Designing a minibinder for a fungal S9 peptidase domain

The target is a peptidase S9 prolyl oligopeptidase catalytic domain-containing protein from the fungal group leotiomyceta, and the sequence may cover just one domain. Its binding site combines hydrophobic helices, an exposed strand edge and loops rich in aromatic residues.

Target sequence: MVKYAVDKYGGDSEKVFVTGSSSGAMMTQVMAGAYPDVFKAASAYSGVPDGCFFVQGATATQDPPGWNNACANGQTTKTAQQWGDATRGYFPGYNGTRPRMLIWHGTADNTLRYPNYQESLKQWSNVLGLTTSKTASNTPQSGYTQTIYGDGDSNTAKLVGYSGQGVGHTVPVHESADIAFFGI

Starting binder, 72 residues: GRILVIPVDPDVAQPTPYRDEDGDYLVIRFTADALLRLLRRERPAPRNPELLERLPRLFASGNIYVYVRLKD

Modelled complex:
Amino acid sequence: MVKYAVDKYGGDSEKVFVTGSSSGAMMTQVMAGAYPDVFKAASAYSGVPDGCFFVQGATATQDPPGWNNACANGQTTKTAQQWGDATRGYFPGYNGTRPRMLIWHGTADNTLRYPNYQESLKQWSNVLGLTTSKTASNTPQSGYTQTIYGDGDSNTAKLVGYSGQGVGHTVPVHESADIAFFGI
Amino acid sequence: GRILVIPVDPDVAQPTPYRDEDGDYLVIRFTADALLRLLRRERPAPRNPELLERLPRLFASGNIYVYVRLKD
Repeated sequence: MVKYAVDKYGGDSEKVFVTGSSSGAMMTQVMAGAYPDVFKAASAYSGVPDGCFFVQGATATQDPPGWNNACANGQTTKTAQQWGDATRGYFPGYNGTRPRMLIWHGTADNTLRYPNYQESLKQWSNVLGLTTSKTASNTPQSGYTQTIYGDGDSNTAKLVGYSGQGVGHTVPVHESADIAFFGI
Repeated sequence: GRILVIPVDPDVAQPTPYRDEDGDYLVIRFTADALLRLLRRERPAPRNPELLERLPRLFASGNIYVYVRLKD
């Protein structure tokens, strides 16, 4: 993929980014964890934390195969260290720069329920070494709460979250916000 | 030889070029499965493949979008 874009189309290998919704968001978070040397930033809409669908034991595959009801229903809670270890476990020994993360979720998501937003932010704050945050209401639009972790603003911080009050599973894609966050 | 000379990624859509005030970029749509297969080939460094293989198969067809800034 990166060599494809760079070799064929003249892409800048230092400016590669990934985004997705729902299952694509789950995979976006996985790719940011597993390929931190490829992606500089990621934007995930309505996802789950890395490792959330992993289930010890045999019970996770019964309905449907590969679907984890506890995770989907927002019932899987871990410490920031446990979640961070799940992400770091995708690339053992990696000590380089990791992607900046933008996380979107609706409070009324009934498919991948809202606690997954809170757990994803906990996960990525640990992975990125961020301990402080600030919030703003009605950002980027009415009904959204922005959370910025660490230094910077909505476009330069290492971790930003957007919570849409009353928004369901299909969070409207905010492409302009994604592009600005990517810095492209 | 070319890295994406096709052999295993028939699901890679044609890139869509865009221009904004900061220059050109591409948006490339992948299925999650196609993107993972391509990344594993390009980056054979020690990723934990067991954890990646535990990803839900029902998400293999999910769409992922890769944004790439073009060089000036």

All structures and binding effects here are computed estimates, and none has been tested by experiment. Each variant is compared with the parent, the best design so far. Mutations always refer to the binder.

What does p.Leu26Met do to a binder strand residue that rests against target Tyr9?

Prediction: The variant is about as likely to bind, by the model, and the parent stays. Methionine touches target Ala5 instead, apparently trading one small hydrophobic contact for another.

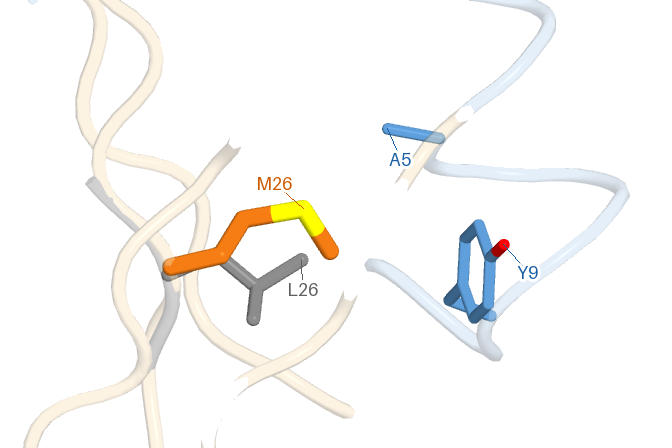
The p.Leu26Met site with target Ala5 and Tyr9; close-ups show the old side chain in gray, the new in orange and target residues in blue. The close-ups each come from a single predicted structure, whose polar contacts are dashed; only those that persist from model to model count as bonds in the text.

How does p.Leu39Ala/p.Arg54Glu fare? Leu39, in the binder's first helix, meets target Tyr35, Val38 and Phe39, while Arg54, in the second, lies against target Phe54.

Prediction: It is far less likely to bind, by the model, and is dropped. No reliable bound arrangement emerges, so new contacts cannot be read. Alanine may be too small for the hydrophobic patch, or glutamate's negative charge may be unwelcome; the pair cannot separate these explanations.

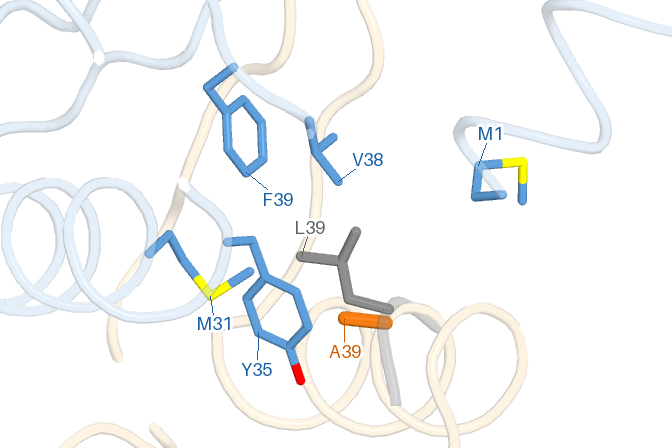
The p.Leu39Ala site with target Met1, Met31, Tyr35, Val38 and Phe39.

What follows from p.Leu55Phe, in a binder loop touching target Met27 and Val30?

Prediction: By the score it ties with the parent, which is kept. The ring retains both contacts and reaches target Phe53, while binder Leu52 loses target Tyr90. There seems to be room for bulk but no net reward.

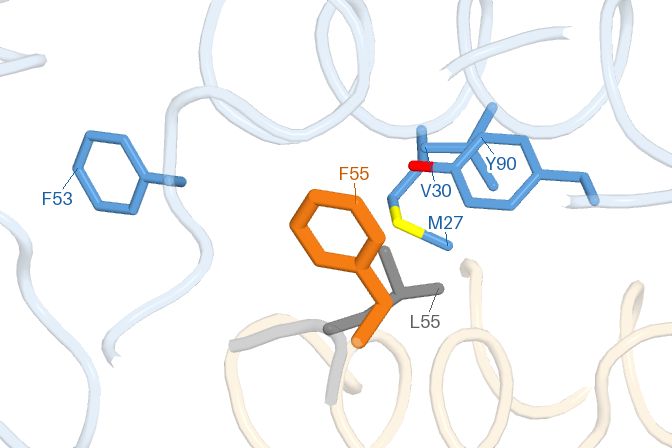
The p.Leu55Phe site with target Met27, Val30, Phe53 and Tyr90.

And p.Gly1Arg/p.Leu55Val? The binder's terminal Gly1 has no lasting target contact, and Leu55 again starts against target Met27 and Val30.

Prediction: The modeled chance of binding hardly moves, so the parent stands. Arg1 finds no steady partner, and valine keeps both contacts, suggesting that a smaller side chain suffices here.

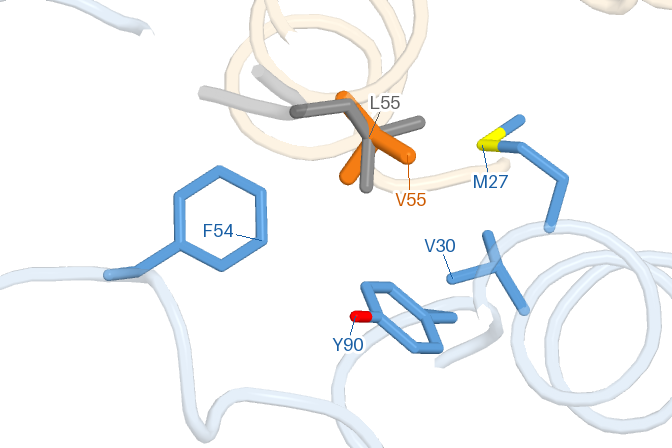
The p.Leu55Val site with target Met27, Val30, Phe54 and Tyr90.

What happens with p.Arg43Gln/p.Asn48Phe, both in a binder loop? Arg43 touches target Tyr35 and Val38 and forms a salt bridge with Asp37. Asn48 lies against target Tyr90, and their backbones share a hydrogen bond.

Prediction: This variant is level by the score and is not retained. Gln43 keeps the packing without the salt bridge. Phe48 preserves the Tyr90 interactions and adds target Val30 and Ala34. The changes may cancel, or each may matter little.

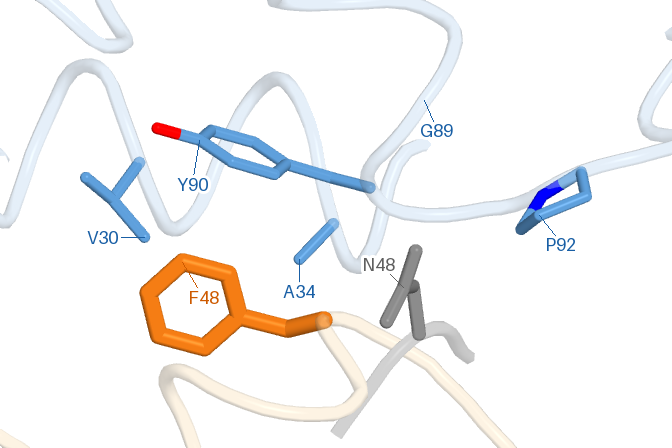
The p.Asn48Phe site with target Val30, Ala34, Gly89, Tyr90 and Pro92.

How does p.Arg47Val/p.Phe59Asn compare? Binder loop residue Arg47 hydrogen-bonds to the target's Ala34 backbone, touches Tyr35 and Phe91, and pairs with Asp37. Phe59, in the third binder helix, contacts target Ser23, Met26, Phe53 and Trp67.

Prediction: It is inferior by the score and is discarded. Val47 touches target Ala34 and Phe91 but cannot supply the side-chain hydrogen bond or salt bridge. Polar Asn59 only grazes target Ser23 and Phe53. Either loss could be responsible.

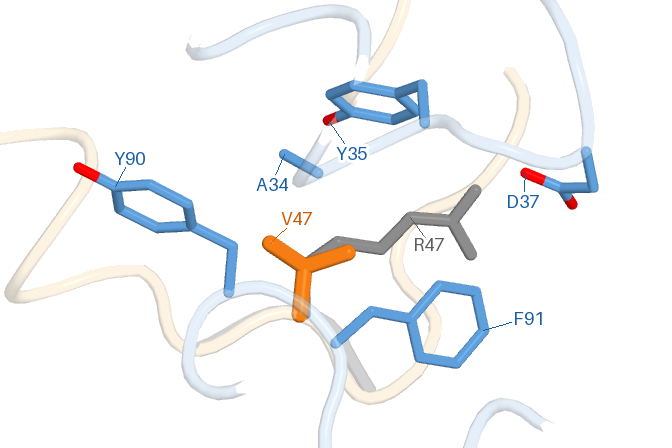
The p.Arg47Val site with target Ala34, Tyr35, Asp37, Tyr90 and Phe91.

What is the effect of p.Arg54Lys, where the binder's arginine leans on target Phe54?

Prediction: Binding is about equally likely, by the model, leaving the parent in place. Lysine keeps that contact, probably because it offers a similar long hydrocarbon stem.

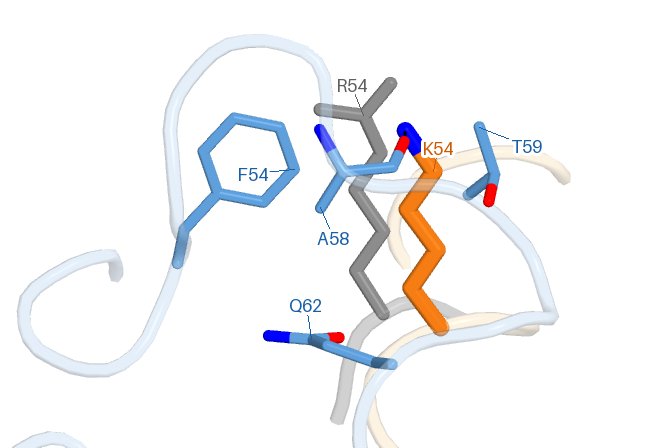
The p.Arg54Lys site with target Phe54, Ala58, Thr59 and Gln62.

What about p.Asp22Leu/p.Tyr65Gln? Binder loop residue Asp22 brushes target Ile184, and Tyr65, in the third strand, pairs its backbone with target Thr19.

Prediction: The score shows no real difference, and neither mutation is kept. Leu22 has no persistent contact. Gln65 preserves the backbone hydrogen bond, which does not require an aromatic side chain.

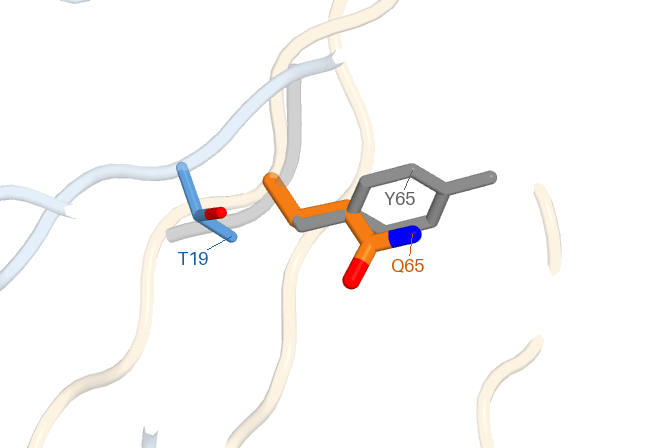
The p.Tyr65Gln site with target Thr19.

How does p.Tyr18Arg/p.Phe59Leu turn out? Tyr18, in the binder's first strand, has no steady target partner, while Phe59 meets target Ser23, Met26, Phe53 and Trp67.

Prediction: The variant is more likely to bind, by the model, and becomes the parent. Arg18 also lacks a steady partner. Leu59 keeps target Ser23 and Met26, exchanging the aromatics for Met27. Nearby, binder Leu51 and Leu55 gain target Phe54, and binder Arg54 forms a backbone hydrogen bond with target Val55. A smaller, still hydrophobic residue may let this segment settle more closely, although neither mutation is tested alone.

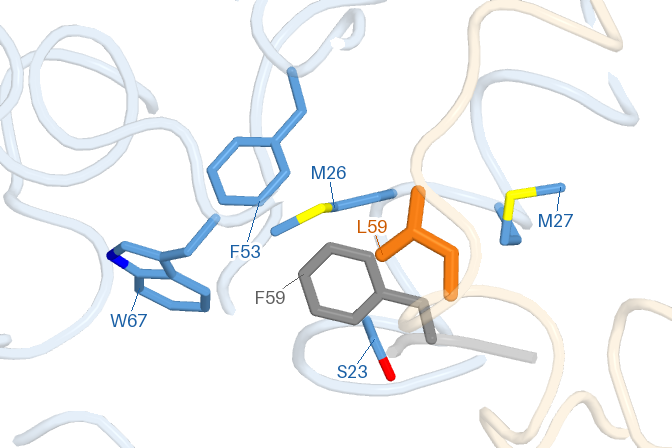
The p.Phe59Leu site with target Ser23, Met26, Met27, Phe53 and Trp67.

What does p.Arg54Tyr/p.Leu55Lys do? Binder Arg54 now touches target Phe54 and bonds to the Val55 backbone, while binder Leu55 contacts target Met27, Val30 and Phe54.

Prediction: It is neither superior nor inferior by the score, so the parent remains. Tyr54 shifts to target Ala58 and Thr59, and Lys55 only skims target Met27. The contacts do not clearly explain why losing the leucine's packing is tolerated.

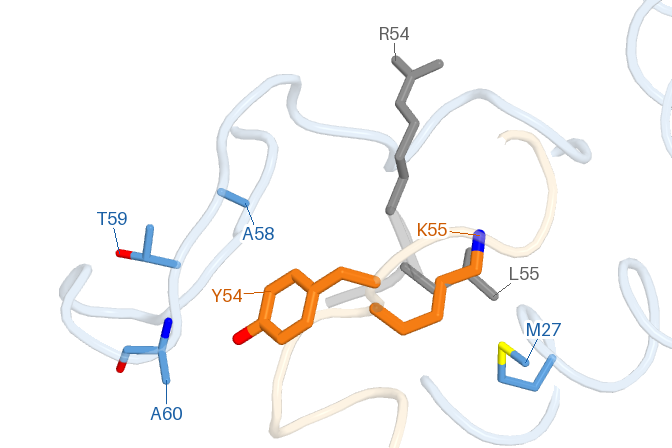
The p.Arg54Tyr/p.Leu55Lys sites, with the old binder laid onto the new pose, beside target Met27, Ala58, Thr59 and Ala60.

What comes of p.Val68Ala, where the binder's third strand presses against target Gly11 and Val16?

Prediction: The model finds binding about as likely as before, and the mutation is set aside. Alanine makes only glancing contacts, and binder Arg69 loses its backbone bond to target Lys15. New packing by binder Leu26 and Leu39 may compensate.

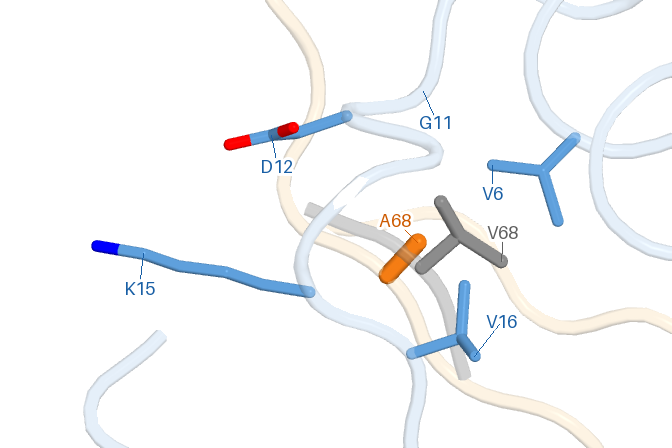
The p.Val68Ala site with target Val6, Gly11, Asp12, Lys15 and Val16.

How does p.Leu39Val/p.Arg54Phe perform? Binder Leu39 sits against target Tyr35, Val38 and Phe39, and binder Arg54 engages target Phe54 and Val55.

Prediction: Variant and parent are comparable by the score, and the parent stays. Val39 touches target Met1, Met31 and Tyr35, while the new ring at 54 meets target Phe54, Ala58 and Thr59. Valine may retain enough hydrophobic bulk, and position 54 appears not to need a positive charge.

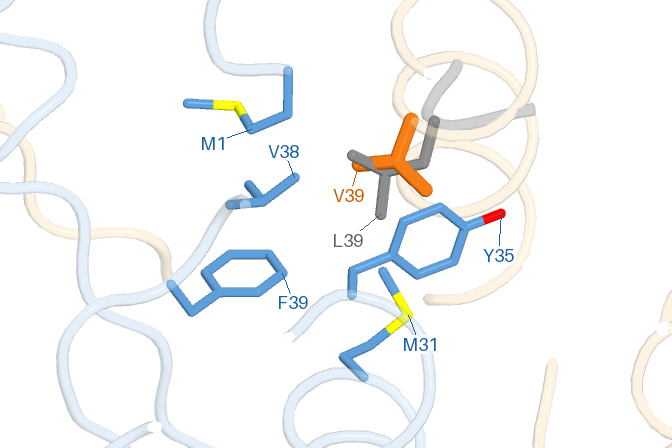
The p.Leu39Val site with target Met1, Met31, Tyr35, Val38 and Phe39.

What happens with p.Lys71Pro? In the binder's tail, Lys71 touches target Gly10, Gly11 and Asp12 and makes a backbone hydrogen bond with Gly10.

Prediction: Superior by the score, this variant becomes the parent. Proline still touches both glycines but loses the hydrogen bond and Asp12 contact, and binder Glu42 loses bonds to the target's N-terminus. The contacts do not account for the gain; proline may help by stiffening the tail.

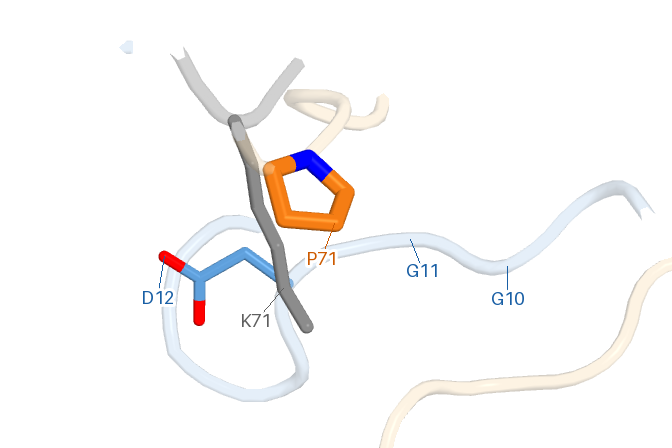
The p.Lys71Pro site with target Gly10, Gly11 and Asp12.

What is the result of p.Asn48Asp/p.Arg69Lys? Binder Asn48 hydrogen-bonds to the backbones of target Gly89 and Tyr90 and touches Tyr90 and Pro92. Arg69, in the third binder strand, pairs its backbone with target Asp12 and Lys15, packs against both and Ile184, and bonds to the Ile184 backbone.

Prediction: Binding becomes much less likely, by the model, and the parent is retained. Asp48 keeps only Tyr90, while Lys69 preserves the backbone pairing but loses the Ile184 hydrogen bond and Asp12 packing. Binder Leu51 and Leu52 also lose contacts. A negative charge near backbone carbonyls may be costly, as may losing arginine's longer reach; their shares are unknown.

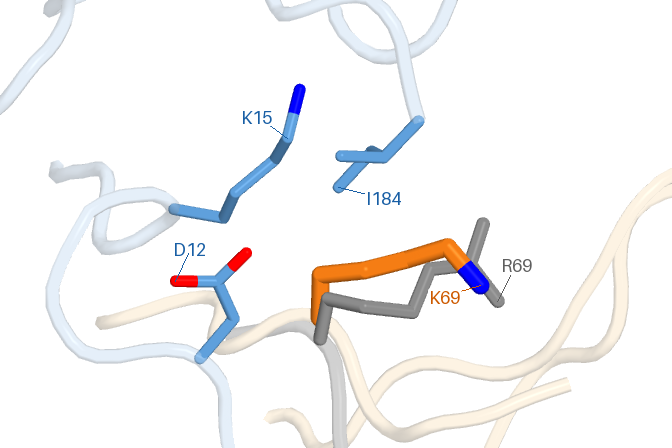
The p.Arg69Lys site with target Asp12, Lys15 and Ile184.

How does p.Tyr25Phe/p.Ile64Val fare? Tyr25, in the binder's second strand, touches target Ile184, and Ile64, in the third, rests on target Met27 and Met31.

Prediction: The variant proves inferior by the score and is not adopted. Phe25 adds target Ile179. Val64 keeps Met31 but trades Met27 for Gly24, and binder Arg54 loses its backbone bond to target Val55. Valine may underfill this hydrophobic spot, though the missing tyrosine hydroxyl could also matter.

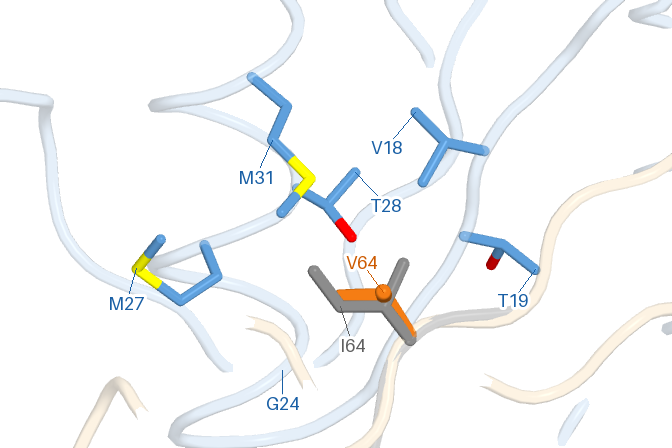
The p.Ile64Val site with target Val18, Thr19, Gly24, Met27, Thr28 and Met31.

The best design overall carries p.Tyr18Arg/p.Phe59Leu/p.Lys71Pro and is far more likely to bind than the starting design, by the model. In its confidently predicted interface, binder Arg18 forms a salt bridge with target Glu175, a contact not seen when that mutation first appears.

Final binder: GRILVIPVDPDVAQPTPRRDEDGDYLVIRFTADALLRLLRRERPAPRNPELLERLPRLLASGNIYVYVRLPD

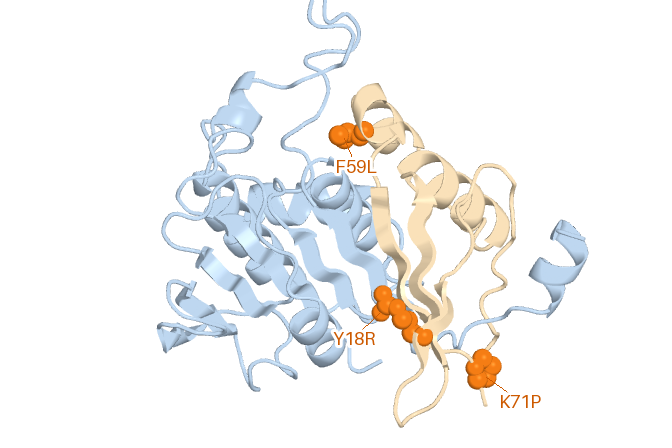
The final complex, with the target pale blue, the binder pale orange and side chains that differ from the start as orange spheres.

The predictions favor a binder that covers target Met26, Met27, Met31 and the Tyr35 patch with hydrophobic side chains: leucine at binder 59, isoleucine at 64, and leucine or valine at 39. Binder positions 65, 67 and 69 pair their backbones with the target's strand edge and adjoining loop, with Tyr67 also covering target Phe17, Ile179 and Phe182. The favored design keeps binder Arg47 beside target Asp37, an uncharged residue at 48, Arg69 reaching target Ile184, and proline at 71, while positions 26, 54, 55 and 68 tolerate several side chains. The combinations to avoid are Ala39 with Glu54, Asp48 with Lys69, Val47 with Asn59, and Phe25 with Val64, although no single member of these pairs is shown to cause the predicted loss.